Q: What is the starting design, and how does it sit?

A: It is an antibody Fv against a DUF2283 domain-containing protein. All structures and outcomes here are predicted, not measured.

Target: MRMTYDASVDAAYIYVIDHIGAGAVRETHPCEPGGGKGVFNLDFDESGRLLRIEVLGARSILPAEVLNKAEWPSTHAVLGDKR

Starting design: VH: EVQLQQSGPELVKPGASVKMSCKASGYDFTSHDMHWVKQKPGQGLEWIGYIVTYSGSTKYNEKFKGKATLTSDKSSSTAYMELSSLTSEDSAVYYCARGTAFDYWGQGTLVTVSA VL: DIVMTQSPATLSVTPGDRVSLSCRASQSVSLGLHWYRQKSHESPRLLIKYVFLLESGIPSRFSGSGSGSDFTLSINSVEPEDVGVYYCQNYRKGKATFGSGTKLEIK

Predicted structure:
């Protein structure tokens, strides 16, 4: 499993698999830890298997030490993640 | 930068069909579903449906089943919507918008149905 | 089927006012509640996603709150550029439903 963090939009991604094919994410279930600080989006395939976790507002809901060790997003990623 | 460029305005007669386009640039076209939204003059927004740009699978608002047909072409990064059996109720601006949070919208295509 | 009801239909304000726009869902909805502003002759623009997350580039005077079936968009000091129609939207399992809209005007 690997993690990326893009500080410019405060979004982190925790990948359950290394590569998510185009169109593989079919269901997303948002949840929050409370307090309106950020959102965890659980991304599933059409079979209900977890592919990745998108973390919006990541500075507020993930430990700083975890974010500091995260990889940069691919330099070829355009404005977002593949879904 | 992400852009959704829609085709130009259409003036059509009742009973005809029209096909409009939404060309995406600045991102991987297949990474997001494409949604379509109707707005009649002076009125609110009405969701039509979406297409999974990777697979071509579609989902429609029941109100628009039989009225709208969504397709896409991965090689040109373009989504299409065809409206059939046009009536005056179909006169509206039609937007494409990138799912899931509709973070980018096209500029809209005006369709005017006039005898 | 979820119905999204917005109130008031029209809100006339003076620059600098604090305003609140209401969005009520006919059923409890989760975090799939987003807000858009449409200025005259423009496409809608995303302001707030997931109830409370401000979209990049949106001024901090905008905020969102709520839970269950009752949601609020707040502008803590209205500016003339904020004129437009505000829509809430529920998004769930690929299906989107828009509210009826609130028109914000300057007196």

Numbering is sequential along each chain; residues without VH or VL belong to the target. VH D33 forms a salt bridge with R26, and CDR-H2 touches A22, G23 and R26. VL L31, Y50, F52 and L53 cover a patch around P30, V39 and L56, with VL Y50 hydrogen-bonding to N41.

Q: Does T to R at VH position 100 gain or lose affinity?

A: It gains predicted affinity and becomes the parent sequence. In CDR-H3, threonine only grazes R83. Arginine hydrogen-bonds to T28 and forms salt bridges with D43 and E54, which probably outweigh repulsion from nearby R52.

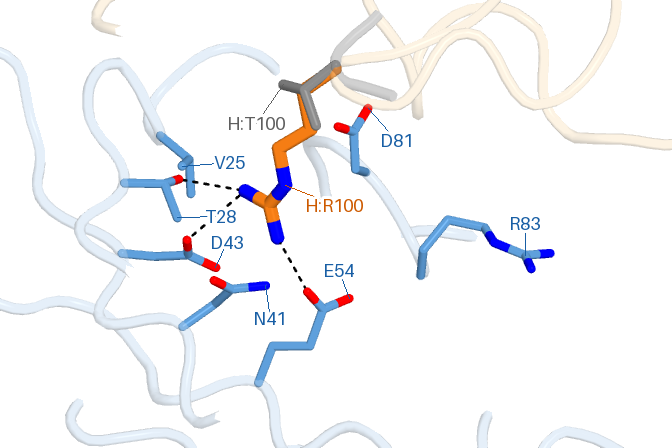
T to R at VH position 100 near T28, D43 and E54, with the old side chain gray, the new orange and target residues blue. Only one of the repeated predictions is pictured each time, with dashes for its possible hydrogen bonds; only those that persist from model to model count as bonds in the text.

Q: Is the binder better with R to Y at VH position 100, plus VL changes S to H at 30, L to Y at 53 and E to Y at 55?

A: No, it is predicted to be far poorer, with no reliable placement. Tyrosine cannot replace the arginine's salt bridges, though the VL changes may also contribute.

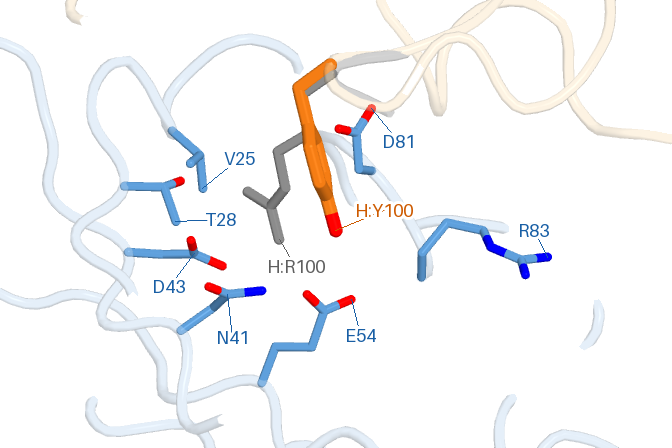
R to Y at VH position 100, overlaid on the parent pose near D43 and E54.

Q: Could VH changes T to V at position 30 and V to I at 52, with VL changes G to N at 32 and G to R at 94, tighten the hold?

A: Yes, the modelled hold is tighter, and all four carry forward. Where glycine has no steady contact, VL R94 in CDR-L3 bonds to the V25 backbone and pairs with D81. VH V30 and R100 gain backbone hydrogen bonds to the target's tail, its last few residues. VH I52 meets A22, and VL N32 rests against P30. No single change can be credited.

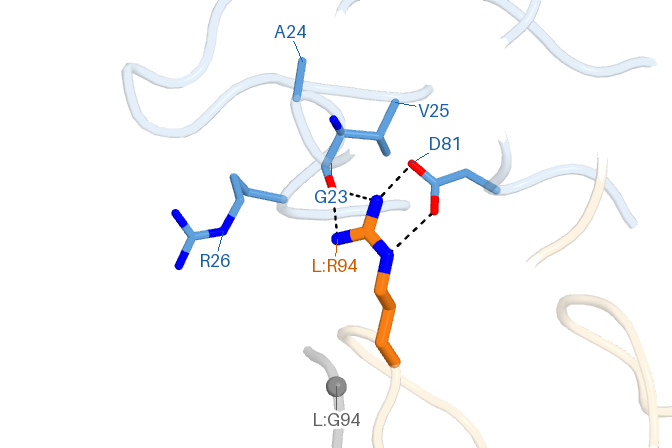
G to R at VL position 94 near V25 and D81.

Q: Do VL changes F to Q at position 52, R to Y at 92 and R to Y at 94 qualify as an improvement?

A: They don't; predicted binding falls sharply, leaving the pose uncertain. Removing CDR-L3's arginine salt bridges to E27 and D81 is a plausible cause, as is losing the ring against E32, G36 and V39.

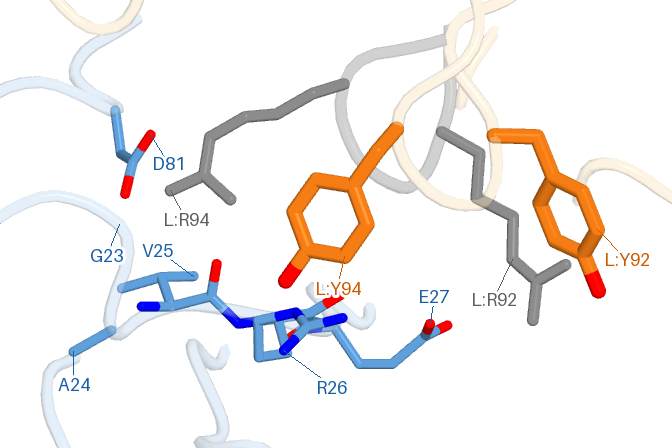
R to Y at VL positions 92 and 94, overlaid on the parent pose near E27 and D81.

Q: Does A to Y at VH position 101 bind better or worse than the parent sequence?

A: Worse, by prediction. Alanine only brushes R83, while tyrosine bonds to E54 and touches L56. However, VH R100 loses its bond to the D81 backbone and VH H32 leaves K82, suggesting that the ring disturbs the tail.

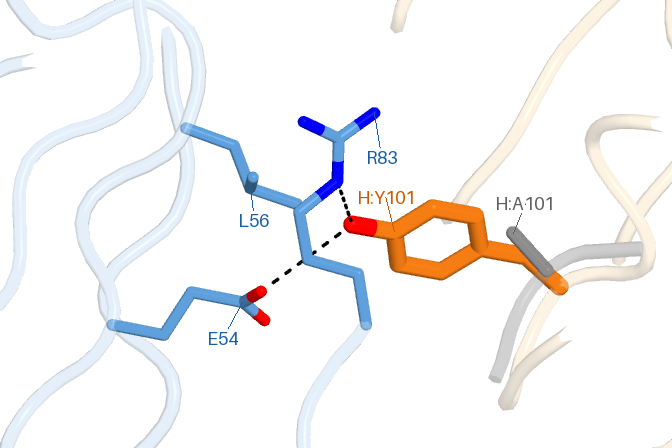
A to Y at VH position 101 near E54, L56 and R83.

Q: Better, worse or tie: VH changes D to T at position 28, Y to A at 54 and S to D at 55?

A: Better in the model, making this the parent sequence. In CDR-H2, VH A54 keeps the tyrosine's contact with A22 but not L79, and VH D55 meets A22 more fully than serine. VH position 28 loses faint contacts with T75 and H76. These shifts don't clearly explain the gain.

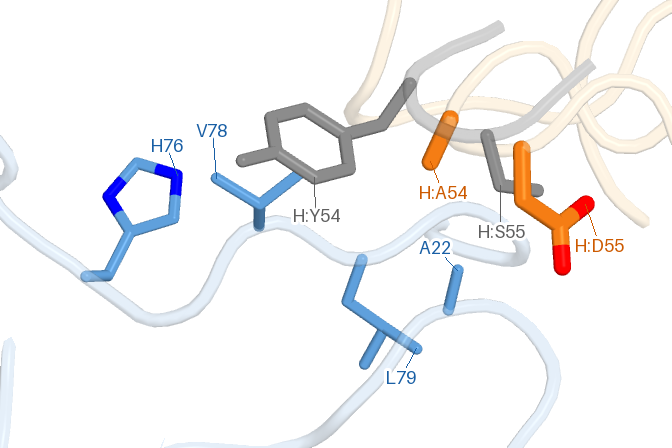
Y to A at VH position 54 and S to D at 55, near A22 and L79.

Q: Do VH changes H to R at position 32 and G to S at 99, with N to S at VL position 32, gain or lose affinity?

A: They lose much predicted affinity. VH S99 adds a bond to the R83 backbone, but the contacts of VH position 32 with K82 and VL position 32 with P30 fade. VH R100 also loses its D81 backbone bond. Another positive charge may sit poorly beside K82 and R83.

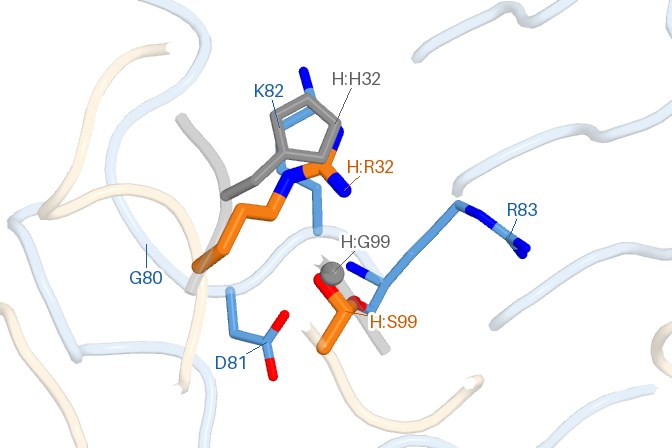
H to R at VH position 32 and G to S at 99, near K82 and R83.

Q: Is the binder better with VH changes R to W at position 98 and R to K at 100, plus Y to I at VL position 50?

A: No, it is computed to be much poorer, with no dependable pose. Lysine keeps the charge but may not reproduce arginine's network with T28, D43 and E54. Isoleucine cannot make tyrosine's bond to N41, and tryptophan adds bulk near R83.

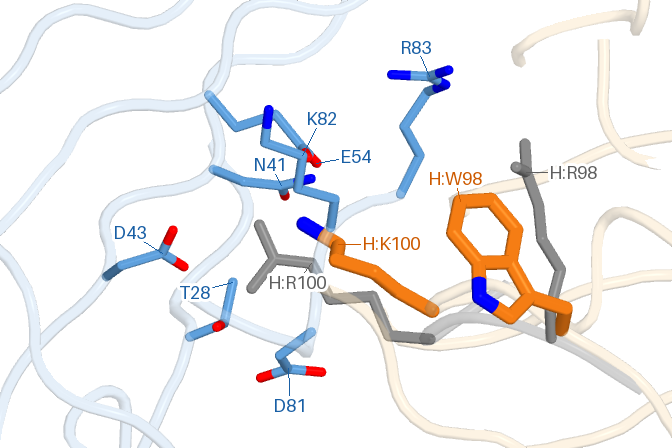
R to W at VH position 98 and R to K at 100, overlaid on the parent pose near D43, E54 and R83.

Q: Could R to K at VL position 94 tighten the hold?

A: No, the predicted hold is looser. Lysine keeps the V25 backbone bond but loses the D81 salt bridge. Arginine's longer, forked side chain apparently reaches both.

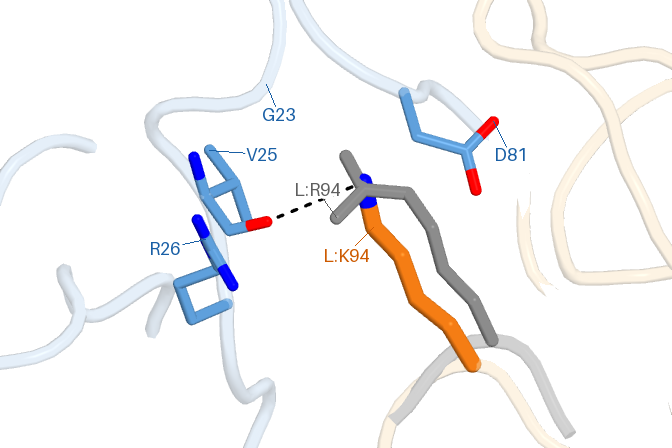
R to K at VL position 94 near V25 and D81.

Q: Do VH changes H to K at position 32 and G to N at 99, with VL changes L to E at 31 and K to P at 93, qualify as an improvement?

A: They don't; computed binding drops steeply, and no clear pose emerges. Proline removes a salt bridge to E27, while glutamate and lysine could face like charges at E32 and K82, respectively.

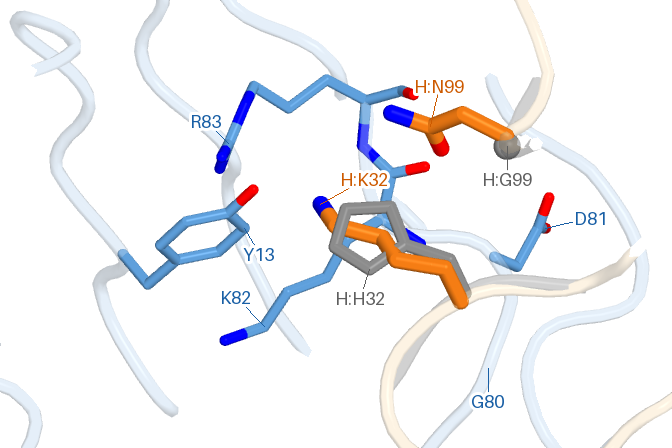
H to K at VH position 32 and G to N at 99, overlaid on the parent pose near K82 and R83.

Q: Is binding better or worse with VH changes V to S at position 30, D to N at 33 and D to V at 55, plus Y to N at VL position 50?

A: Far worse, as modelled. VL Y50 spans P30, V39, N41 and L56, whereas asparagine keeps only V39. Backbone bonds to G80, D81 and K82 also vanish, and contact with A22 fades, so the damage may be shared.

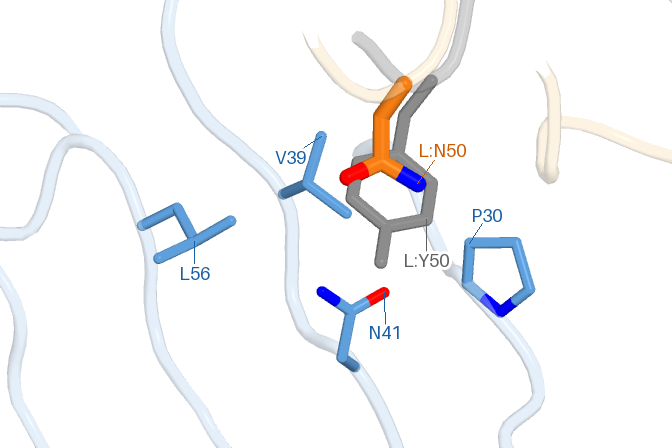
Y to N at VL position 50 near P30, V39, N41 and L56.

Q: Better, worse or tie: VH changes H to Y at position 32 and G to L at 99, with VL changes L to N at 53 and Y to L at 91?

A: Predicted to be much worse, with no trustworthy placement. Larger VH side chains may crowd the tail, and polar asparagine seems a poor substitute for leucine against V39 and L56.

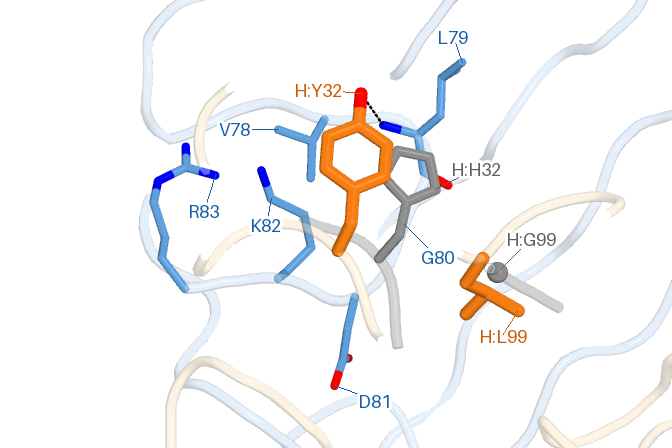
H to Y at VH position 32 and G to L at 99, overlaid near D81, K82 and R83.

Q: Does I to F at VH position 52 gain or lose affinity?

A: It loses heavily in the prediction. Isoleucine skims A22 and G23; phenylalanine presses on both and on R83, while VH S31 loses its backbone bond to K82. The extra bulk probably displaces the tail.

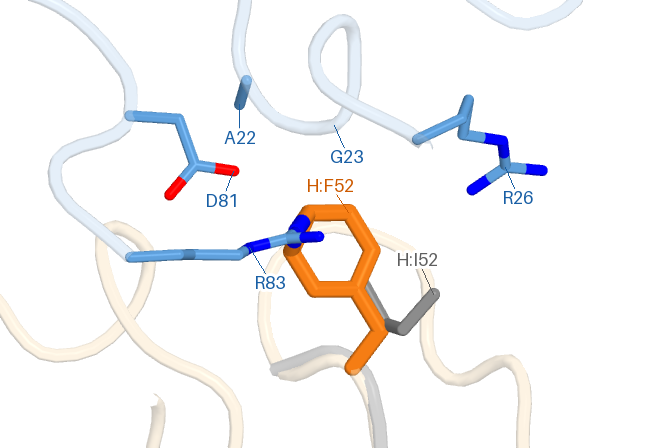
I to F at VH position 52 near A22, G23 and R83, with the parent overlaid on the variant's pose.

Q: Is the binder better with S to E at VH position 31, plus VL changes L to M at 31, F to T at 52 and K to N at 93?

A: No, it is expected to be far poorer, and its pose is unresolved. Asparagine forfeits the E27 salt bridge, and the other changes alter residues touching K82, P30 and E32. Their effects cannot be separated.

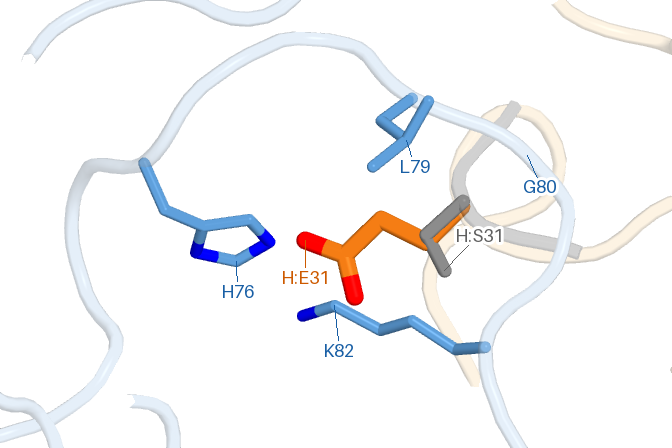
S to E at VH position 31, overlaid on the parent pose near G80 and K82.

Q: Could D to E at VH position 33 tighten the hold?

A: No, the computed hold loosens. This CDR-H1 aspartate lies against D81 despite their like charges. Glutamate makes no steady contact, and neighbouring VH H32 leaves K82, so length seems to matter.

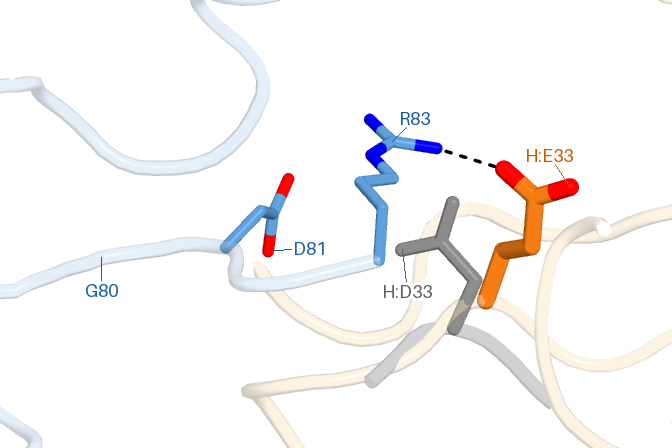
D to E at VH position 33 near D81 and R83.

Q: Do VH changes A to P at position 54 and A to Y at 101, with VL changes Y to F at 50 and F to H at 52, qualify as an improvement?

A: They don't; predicted binding goes down. VH P54 still touches A22. VL F50 keeps its packing but loses the N41 bond, while VL H52 bonds to E32 and VH Y101 to N41 and E54. As with VH Y101 alone, contacts with D81 and K82 are lost, again suggesting a disturbed tail.

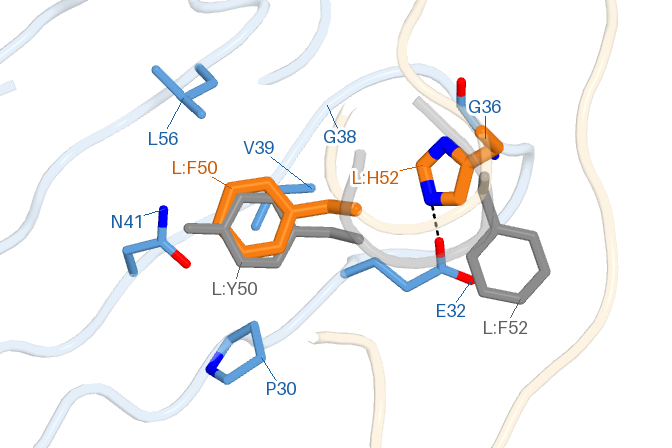
Y to F at VL position 50 and F to H at 52, near E32, V39 and N41.

Q: Which design is best overall?

A: It carries VH T28, V30, I52, A54, D55 and R100 with VL N32 and R94. Its predicted binding is far better than the starting design's, with moderate confidence in the interface.

Final design: VH: EVQLQQSGPELVKPGASVKMSCKASGYTFVSHDMHWVKQKPGQGLEWIGYIITADGSTKYNEKFKGKATLTSDKSSSTAYMELSSLTSEDSAVYYCARGRAFDYWGQGTLVTVSA VL: DIVMTQSPATLSVTPGDRVSLSCRASQSVSLNLHWYRQKSHESPRLLIKYVFLLESGIPSRFSGSGSGSDFTLSINSVEPEDVGVYYCQNYRKRKATFGSGTKLEIK

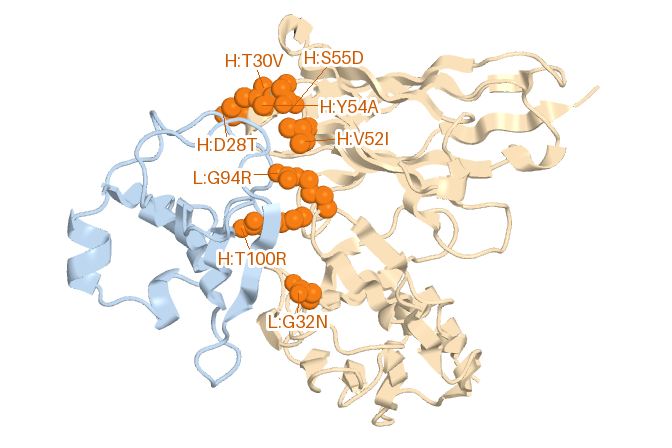
The final complex, with the target pale blue, the binder pale orange and changed side chains as orange spheres.

Q: What does this target want from a binder?

A: The predictions favor arginine at VH position 100 for D43 and E54, and at VL position 94 for V25 and D81. Less directly, since these positions change only in combinations, they favor VL R92 and K93 beside E27, VL Y50 at N41, and nonpolar VL L31, F52 and L53 across the patch from P30 to L56.

They also favor preserving backbone bonds from VH positions 30, 31 and 100 to the tail, G80 through R83. Avoid phenylalanine at VH position 52, tyrosine at VH 101, glutamate at VH 33 and lysine at VL 94: added contacts or matching charges do not appear to make up for a weaker grip on that tail.